Biochemist: This site on a bacterial VOC family protein mixes tryptophans and prolines with acidic side chains, so a binder must cover greasy surfaces while accommodating charges that prefer water.

The target's sequence is: MGDFELKGINHLALVSSDMARTVDFYEGVLGMPLIKTIELPMDTGQHFFFDCGNGDSLAFFWFADAPDAAPGIAAPANRPDTGESASAHGSMNHVAFNIDADRIEEYRERLLAAGVECSEVWNHDDSEWGLAPENHEGVFVRSVYFQDPDGILLEFAGWTRPLGQSGDVVHEPARAHPEPPVPTSPPAAPGT

The starting minibinder's sequence is: MKKYTKEELEEAIERAMKNMSPEKQERFLEFLGAFAKKYKDGDEEQLNTALYEAVTIVMRRRV

Here is the predicted structure of the unmutated complex.
Amino acid sequence: MGDFELKGINHLALVSSDMARTVDFYEGVLGMPLIKTIELPMDTGQHFFFDCGNGDSLAFFWFADAPDAAPGIAAPANRPDTGESASAHGSMNHVAFNIDADRIEEYRERLLAAGVECSEVWNHDDSEWGLAPENHEGVFVRSVYFQDPDGILLEFAGWTRPLGQSGDVVHEPARAHPEPPVPTSPPAAPGT
Amino acid sequence: MKKYTKEELEEAIERAMKNMSPEKQERFLEFLGAFAKKYKDGDEEQLNTALYEAVTIVMRRRV
């Protein structure tokens, strides 16, 4: 049987708490055109699409009755018992947009100029700690991290070499324990 | 992005090193020192936040 011939990620579908604010950020700040709007049946919500390049989209639902956000669902959160950063099983840790690695410093400065707090440029390599202070020939991706208005963790990422080379796929996949999955319905966020 | 205090950074470094050998701990601190040089003339809050993020990325291998 032949492989499925995938052409990339057509879209990811996330959930916004405030679609007008989401549009102001993705189209207004990031310059991602709003290219499709959908109203859900019976006034239950909206489903909007933002162009993220190569014919692909980042999409958002807004649901009138959606539960509030919970830690660890759309971004890592510090565990209350250990303080360690973690994500829930089955959640989304972050979304990375593909960009030209040569422009990452420029894009970081443009985020800052637009009032978006963001990380340093991180050089990911295969050294002992997986990071380098400076770019070098062994770096495979350069990254800047920031957040959307809902706290979704975002990244601009520029590949600096192709993956899938010798030495890239060398670890055995972890196996789940035999216990059933823990329920993932988060509690409602506390009021102020 | 969240900003981090010196105390939060120190706790994160301590958690990261808890199960490292003394030799590995020394290499980890040298690694963090290399990043700290980039911020030697800068804001202490920027330094603490950048190092906290570096520890987080290292310990979780976020890419």

How do they meet?

Structural biologist: All structures and outcomes here come from computed predictions, not measurements. The binder's second and third helices lie against the target's Trp122 strand and the loop carrying Trp129, Leu131 and Pro133. Its first helix and both ends also make contact. The binder stops at residue 63, so every higher number belongs to the target.

Biochemist: Is binding preserved, improved or reduced by changing lysine 24 to glutamate and phenylalanine 31 to tyrosine?

Structural biologist: Reduced, in the prediction, so the start remains the running best. In helix 2, Lys24 rests on the target's Trp129, which glutamate only grazes. Tyr31 keeps phenylalanine's contacts with Trp129 and Leu131 and adds a hydrogen bond to the Leu131 backbone. Lost packing or the cost of burying a hydroxyl may outweigh that bond.

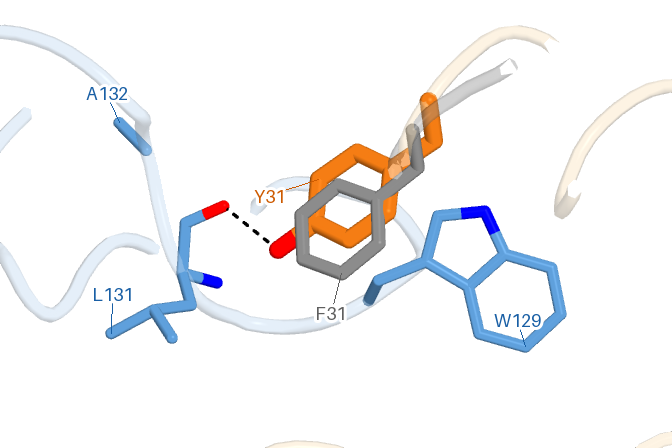
Phenylalanine 31 to tyrosine, with the old side chain gray, the new one orange, and target Trp129, Leu131 and Ala132 blue. Here and below, any dashes link polar atoms that lie close in one sampled model; the text counts only contacts that most of the models share.

Biochemist: Assume we change glutamine 46 to arginine and alanine 54 to isoleucine. Is binding predicted to drop?

Structural biologist: No, it's predicted to stay level, and the mutant is set aside. In helix 3, Arg46 turns a glancing contact with target Glu120 into a salt bridge, but approaches the positive Arg108. Ile54 reaches Leu131 as well as alanine's partner, Trp122. Hydrogen bonds lost at binder Tyr39 and Arg62 may offset these gains.

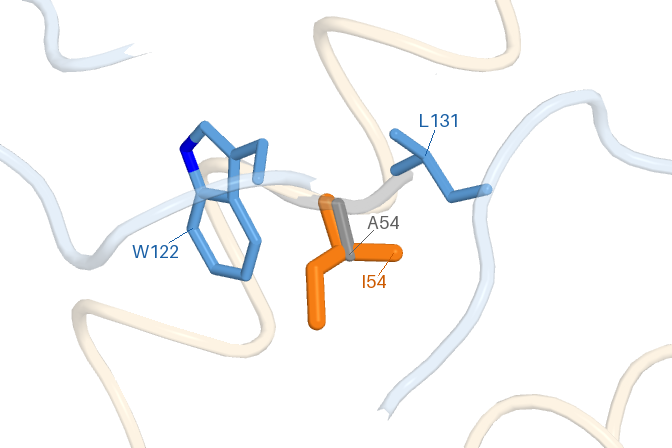
Alanine 54 to isoleucine, beside target Trp122 and Leu131.

Biochemist: Is binding lower or higher after phenylalanine 28 to isoleucine and glutamate 53 to leucine?

Structural biologist: Far lower, as modelled. Residue 28 still touches target Trp129, and Leu53 settles against Trp122, which glutamate only brushes. Binder Arg60 loses its salt bridge to Glu84, but the contacts don't explain so large a fall.

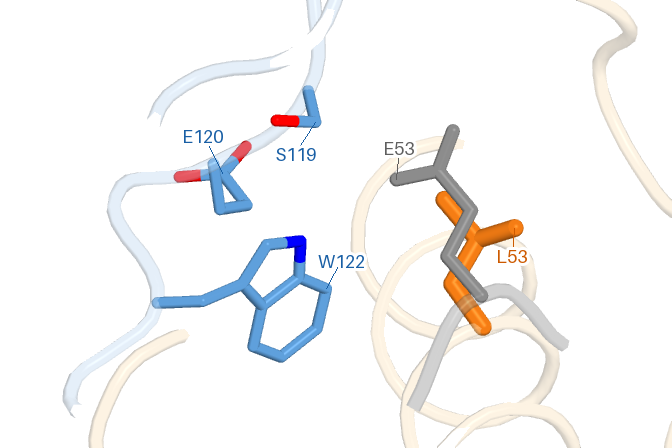
Glutamate 53 to leucine, with target Ser119, Glu120 and Trp122.

Biochemist: Do arginine 15 to asparagine and alanine 34 to valine preserve, improve or reduce binding?

Structural biologist: They improve predicted binding, making this mutant the running best. In helix 1, residue 15 moves its hydrogen bond from the target's Gly83 backbone to that of Asp81. In helix 2, valine leans on Pro133, which alanine hardly reaches, and binder Lys38 gains a salt bridge with Glu134. Either edit could be responsible.

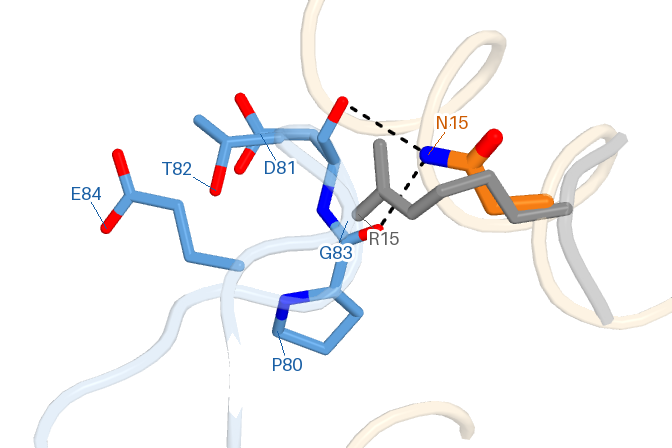
Arginine 15 to asparagine, along the target loop from Pro80 to Glu84.

Biochemist: Suppose we add tyrosine 39 to arginine and isoleucine 57 to methionine. Does binding drop?

Structural biologist: Yes, it's predicted to drop, so neither stays. Arg39 keeps tyrosine's contact with target Glu120 and adds a salt bridge, while Met57, like isoleucine, touches Trp122, Leu131 and Tyr145. However, binder Phe35 loses Leu131 and Glu53 loses Trp122, suggesting a poorer fit nearby.

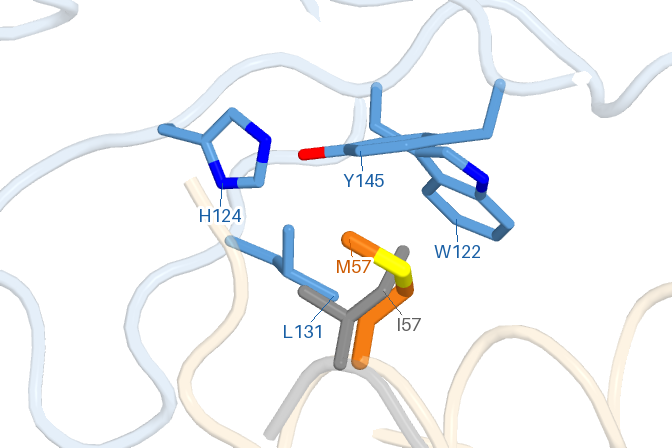
Isoleucine 57 to methionine, among target Trp122, His124, Leu131 and Tyr145.

Biochemist: Is binding lower or higher after valine 63 to glutamine?

Structural biologist: Lower, by prediction. The binder's terminal valine nestles against target His124 and Phe140 while its backbone hydrogen bonds to His94. Glutamine gives all that up and lies against Trp129, and neighbouring Arg62 loses its backbone bond to His124. A small hydrophobic side chain probably holds this tail in place.

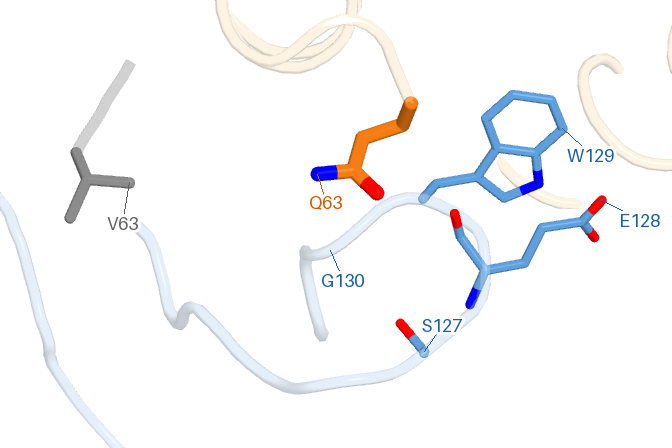
Valine 63 to glutamine near target Glu128 and Trp129, with the old binder laid onto the new pose.

Biochemist: Is binding preserved, improved or reduced following glutamine 46 to arginine and arginine 60 to threonine?

Structural biologist: Improved, in the model, and both edits join the running best. Arg46 again forms a salt bridge that glutamine cannot, with target Glu120, despite nearby Arg108. Late in helix 3, Arg60 only skims Pro76, Arg79 and Pro80, and threonine has no steady partner here. Removing a positive charge near Arg79 may help, but neither edit is isolated.

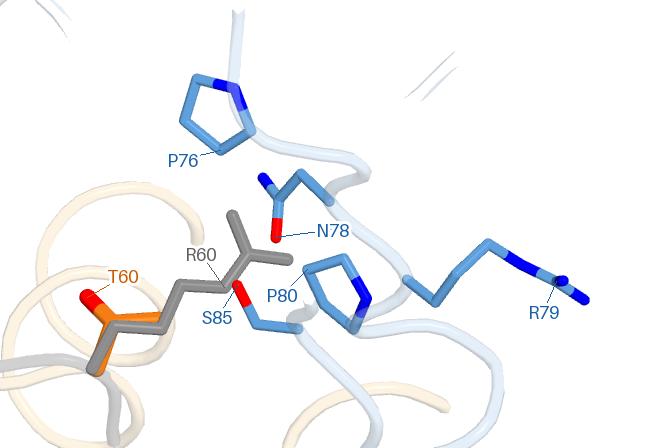
Arginine 60 to threonine, near target Pro76, Asn78, Arg79 and Pro80.

Biochemist: Assume glycine 42 to methionine is introduced. Is binding predicted to fall?

Structural biologist: No, it's predicted to rise, and this mutant becomes the running best. Glycine, in the loop before helix 3, makes no lasting target contact, whereas methionine lies against Glu120, plausibly covering the nonpolar stem of that side chain. Binder Lys3 also gains a salt bridge to Glu117, and Ile57 reaches His124.

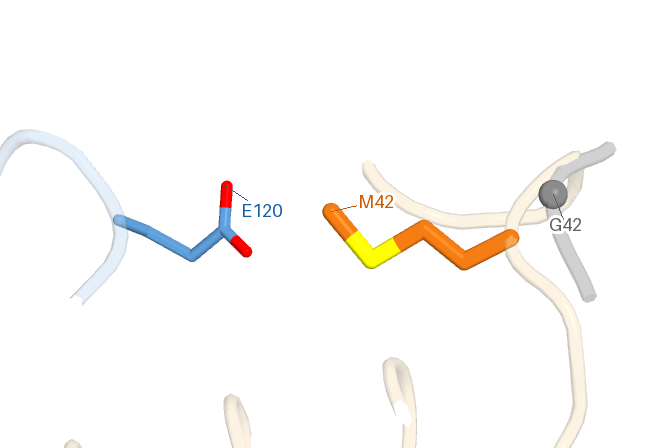
Glycine 42 to methionine, beside target Glu120.

Biochemist: Is binding lower or higher after arginine 61 to glutamine and arginine 62 to leucine?

Structural biologist: Neither; it's predicted to be essentially the same, so both arginines stay. In the binder's tail, residue 61 remains at the fringe of the interface, and Leu62 keeps arginine's contacts with target His94, Tyr145 and Leu153. That patch seems not to require a positive charge.

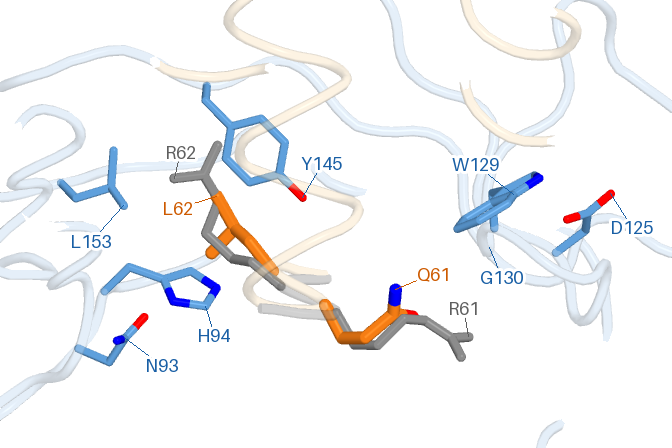
Arginine 61 to glutamine and arginine 62 to leucine, with target His94, Trp129, Tyr145 and Leu153.

Biochemist: Does glutamate 53 to aspartate preserve, improve or reduce binding?

Structural biologist: Predicted binding is preserved, and glutamate stays. The shorter acid still meets target Trp122 but no longer Ser119. Binder Glu8 also loses its salt bridge to Arg79, apparently at little cost.

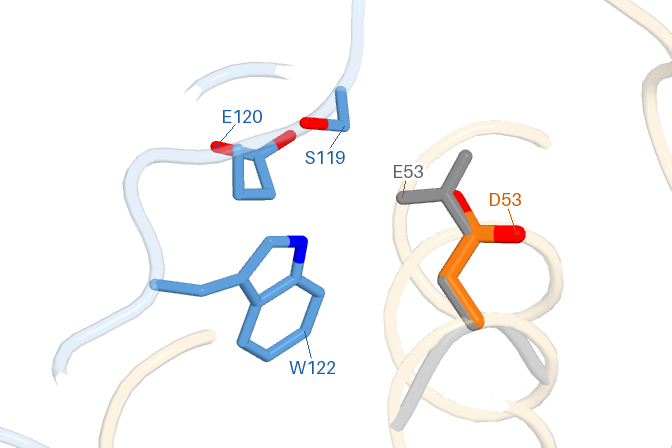
Glutamate 53 to aspartate, facing target Ser119, Glu120 and Trp122.

Biochemist: Suppose we change methionine 20 to isoleucine and valine 58 to methionine. Should binding drop?

Structural biologist: No, it's expected to hold level, leaving the running best unchanged. Residue 20, in the loop after helix 1, and residue 58, in helix 3, both touch target Trp129 before and after. Its broad ring seems to accept different hydrophobic shapes here.

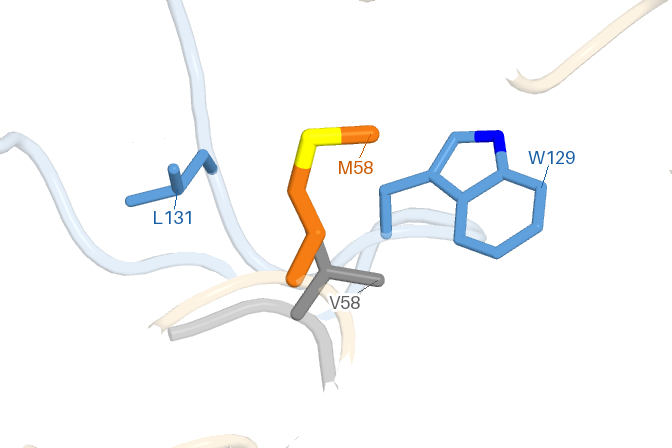
Valine 58 to methionine, beside target Trp129 and Leu131.

Biochemist: Is binding lower or higher with glutamate 53 to methionine and valine 63 to aspartate?

Structural biologist: Lower, as computed. Met53 keeps target Ser119 and Trp122 and adds Tyr145, but Asp63 loses all of valine's contacts, and binder Arg62 comes away from His94, Tyr145 and Leu153. The resemblance to the Gln63 mutant points to a released tail, though Met53 may contribute.

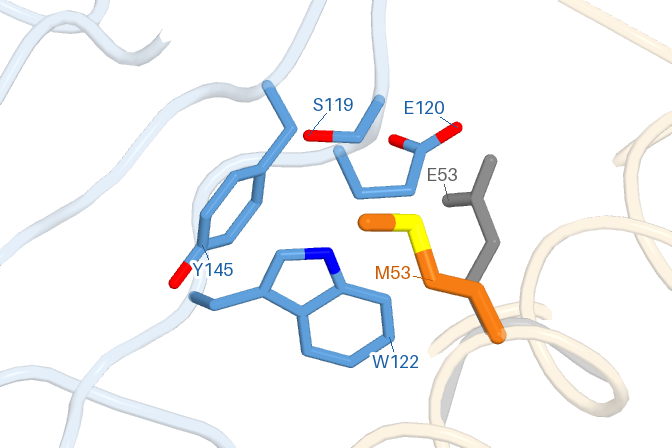
Glutamate 53 to methionine, with target Ser119, Trp122 and Tyr145.

Biochemist: Is binding preserved, improved or reduced following phenylalanine 28 to leucine and glutamate 53 to aspartate?

Structural biologist: Preserved, in the prediction, and neither edit is kept. Leucine takes over phenylalanine's contact with target Trp129, and Asp53 again holds Trp122 without Ser119. Position 28 apparently needs no aromatic ring, so the earlier large fall may reflect isoleucine's branching close to the helical backbone, Leu53, or both.

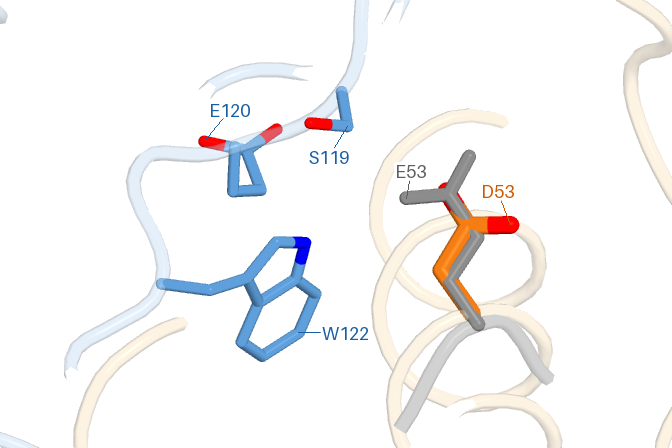
Glutamate 53 to aspartate, near target Ser119, Glu120 and Trp122.

Biochemist: Assume lysine 2 to alanine and tyrosine 4 to lysine. Is a drop predicted?

Structural biologist: No, predicted binding stays level, and the running best stands. Ala2 removes a positive charge near target Arg79 and just brushes Glu117, while Lys4 loses tyrosine's faint contact with Arg79. Binder Lys3 loses its salt bridge to Glu117, so small effects may cancel.

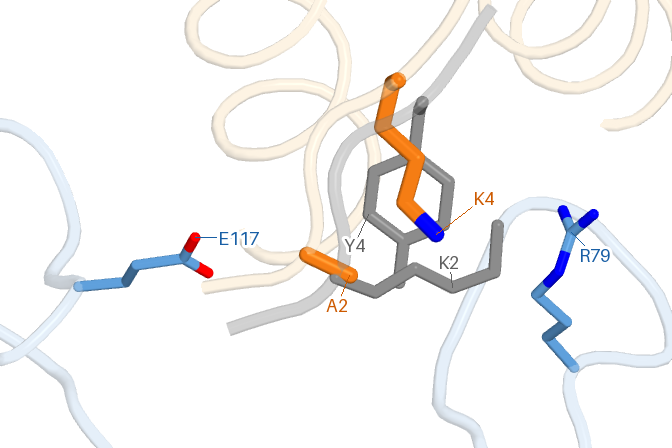
Lysine 2 to alanine and tyrosine 4 to lysine, with target Arg79 and Glu117.

Biochemist: Is binding lower or higher after methionine 1 to glutamine and phenylalanine 31 to tyrosine?

Structural biologist: Lower, in the model. Met1 lies across target Glu117, Cys118, Phe146 and Gln147, of which glutamine keeps only Glu117. Tyr31 again retains the ring contacts and bonds to the Leu131 backbone. Both mutants carrying it fare worse, but each also loses packing at its other edit, so the blame is uncertain.

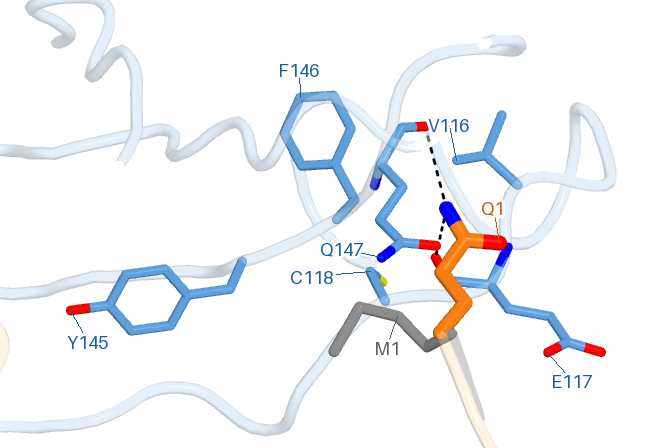
Methionine 1 to glutamine, among target Glu117, Cys118, Phe146 and Gln147.

Biochemist: Do methionine 20 to serine and valine 55 to serine preserve, improve or reduce binding?

Structural biologist: They greatly reduce predicted binding. Met20 covers target Trp129, and Val55 in helix 3 covers Pro80, while neither serine holds any contact. Small polar side chains probably leave both rings less buried, though the two effects can't be separated.

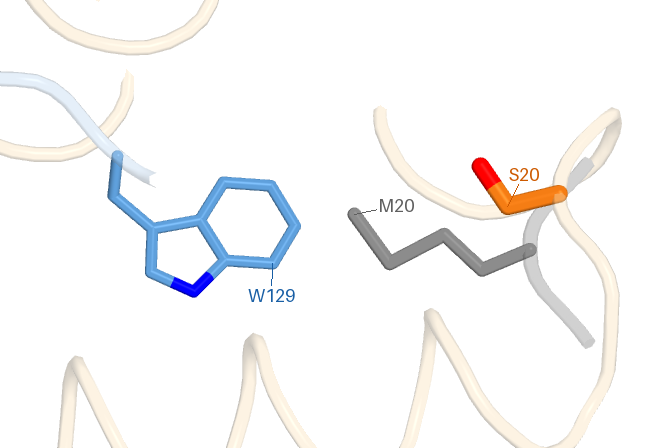
Methionine 20 to serine, beside target Trp129.

Biochemist: Suppose we introduce arginine 62 to glutamine. Does binding drop?

Structural biologist: No, it's predicted to stay level, and arginine remains. Glutamine keeps target Tyr145 but loses His94 and Leu153. Binder Glu53 gains hydrogen bonds to Trp122 and the Glu120 backbone, which may compensate.

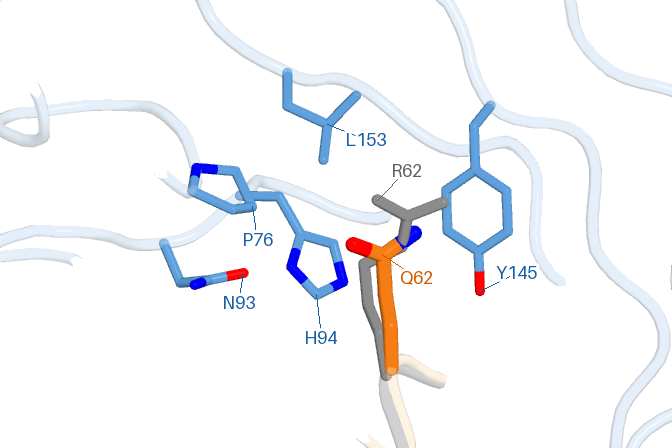
Arginine 62 to glutamine, with target His94, Tyr145 and Leu153.

Biochemist: Is binding lower or higher after asparagine 15 to glutamate?

Structural biologist: Neither; computed binding is essentially the same, so asparagine stays. Its hydrogen bonds to the backbone of target Pro80 and Asp81 give way to glutamate lying along Asp81, Thr82 and Gly83. Those bonds therefore seem replaceable.

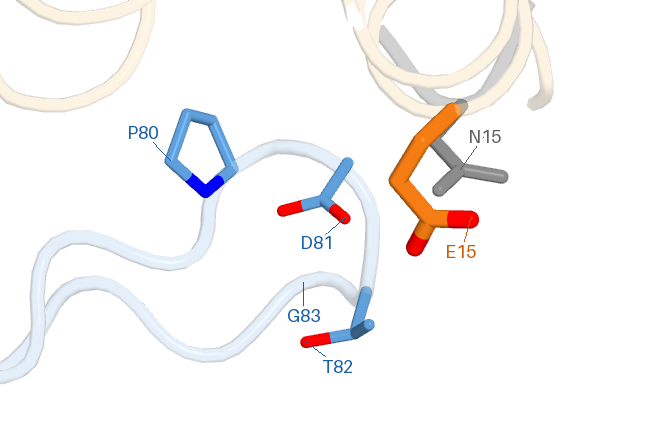
Asparagine 15 to glutamate, along target Pro80, Asp81, Thr82 and Gly83.

Biochemist: Which design is best overall?

Structural biologist: The one combining arginine 15 to asparagine, alanine 34 to valine, glycine 42 to methionine, glutamine 46 to arginine and arginine 60 to threonine. It's predicted to bind far better than the start, with a confidently modelled interface.

Its sequence is: MKKYTKEELEEAIENAMKNMSPEKQERFLEFLGVFAKKYKDMDEERLNTALYEAVTIVMTRRV

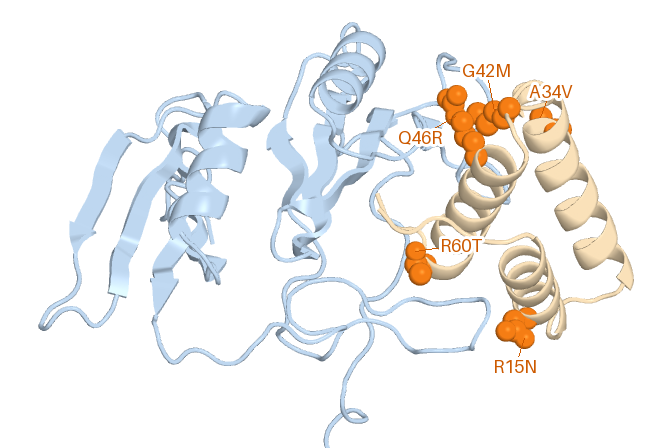
The whole final complex, with the target pale blue, the binder pale orange, and side chains that differ from the start as orange spheres.

Biochemist: So what does this target want from a binder?

Structural biologist: The predictions favor hydrophobic cover for its rings. Binder Met20, Phe28, Phe31 and Val58 surround Trp129; Phe35, Ala54 and Ile57 meet Trp122; Val34 covers Pro133; and Val55 covers Pro80. They also favor nonpolar ends, most clearly Val63 against His124 and Phe140, and probably Met1. At target Glu120 they favor packing from Met42, the only gain traced to a single edit, alongside a salt bridge from Arg46, which arrives together with the small, neutral Thr60. Positions 15 and 62 accept varied chemistry.

The predictions argue against a polar or charged residue at 63, serines at both 20 and 55, and Ile28 paired with Leu53, and they give reason for caution with Tyr31. An added hydrogen bond or salt bridge is no assurance of better predicted binding when nonpolar packing is lost along with it.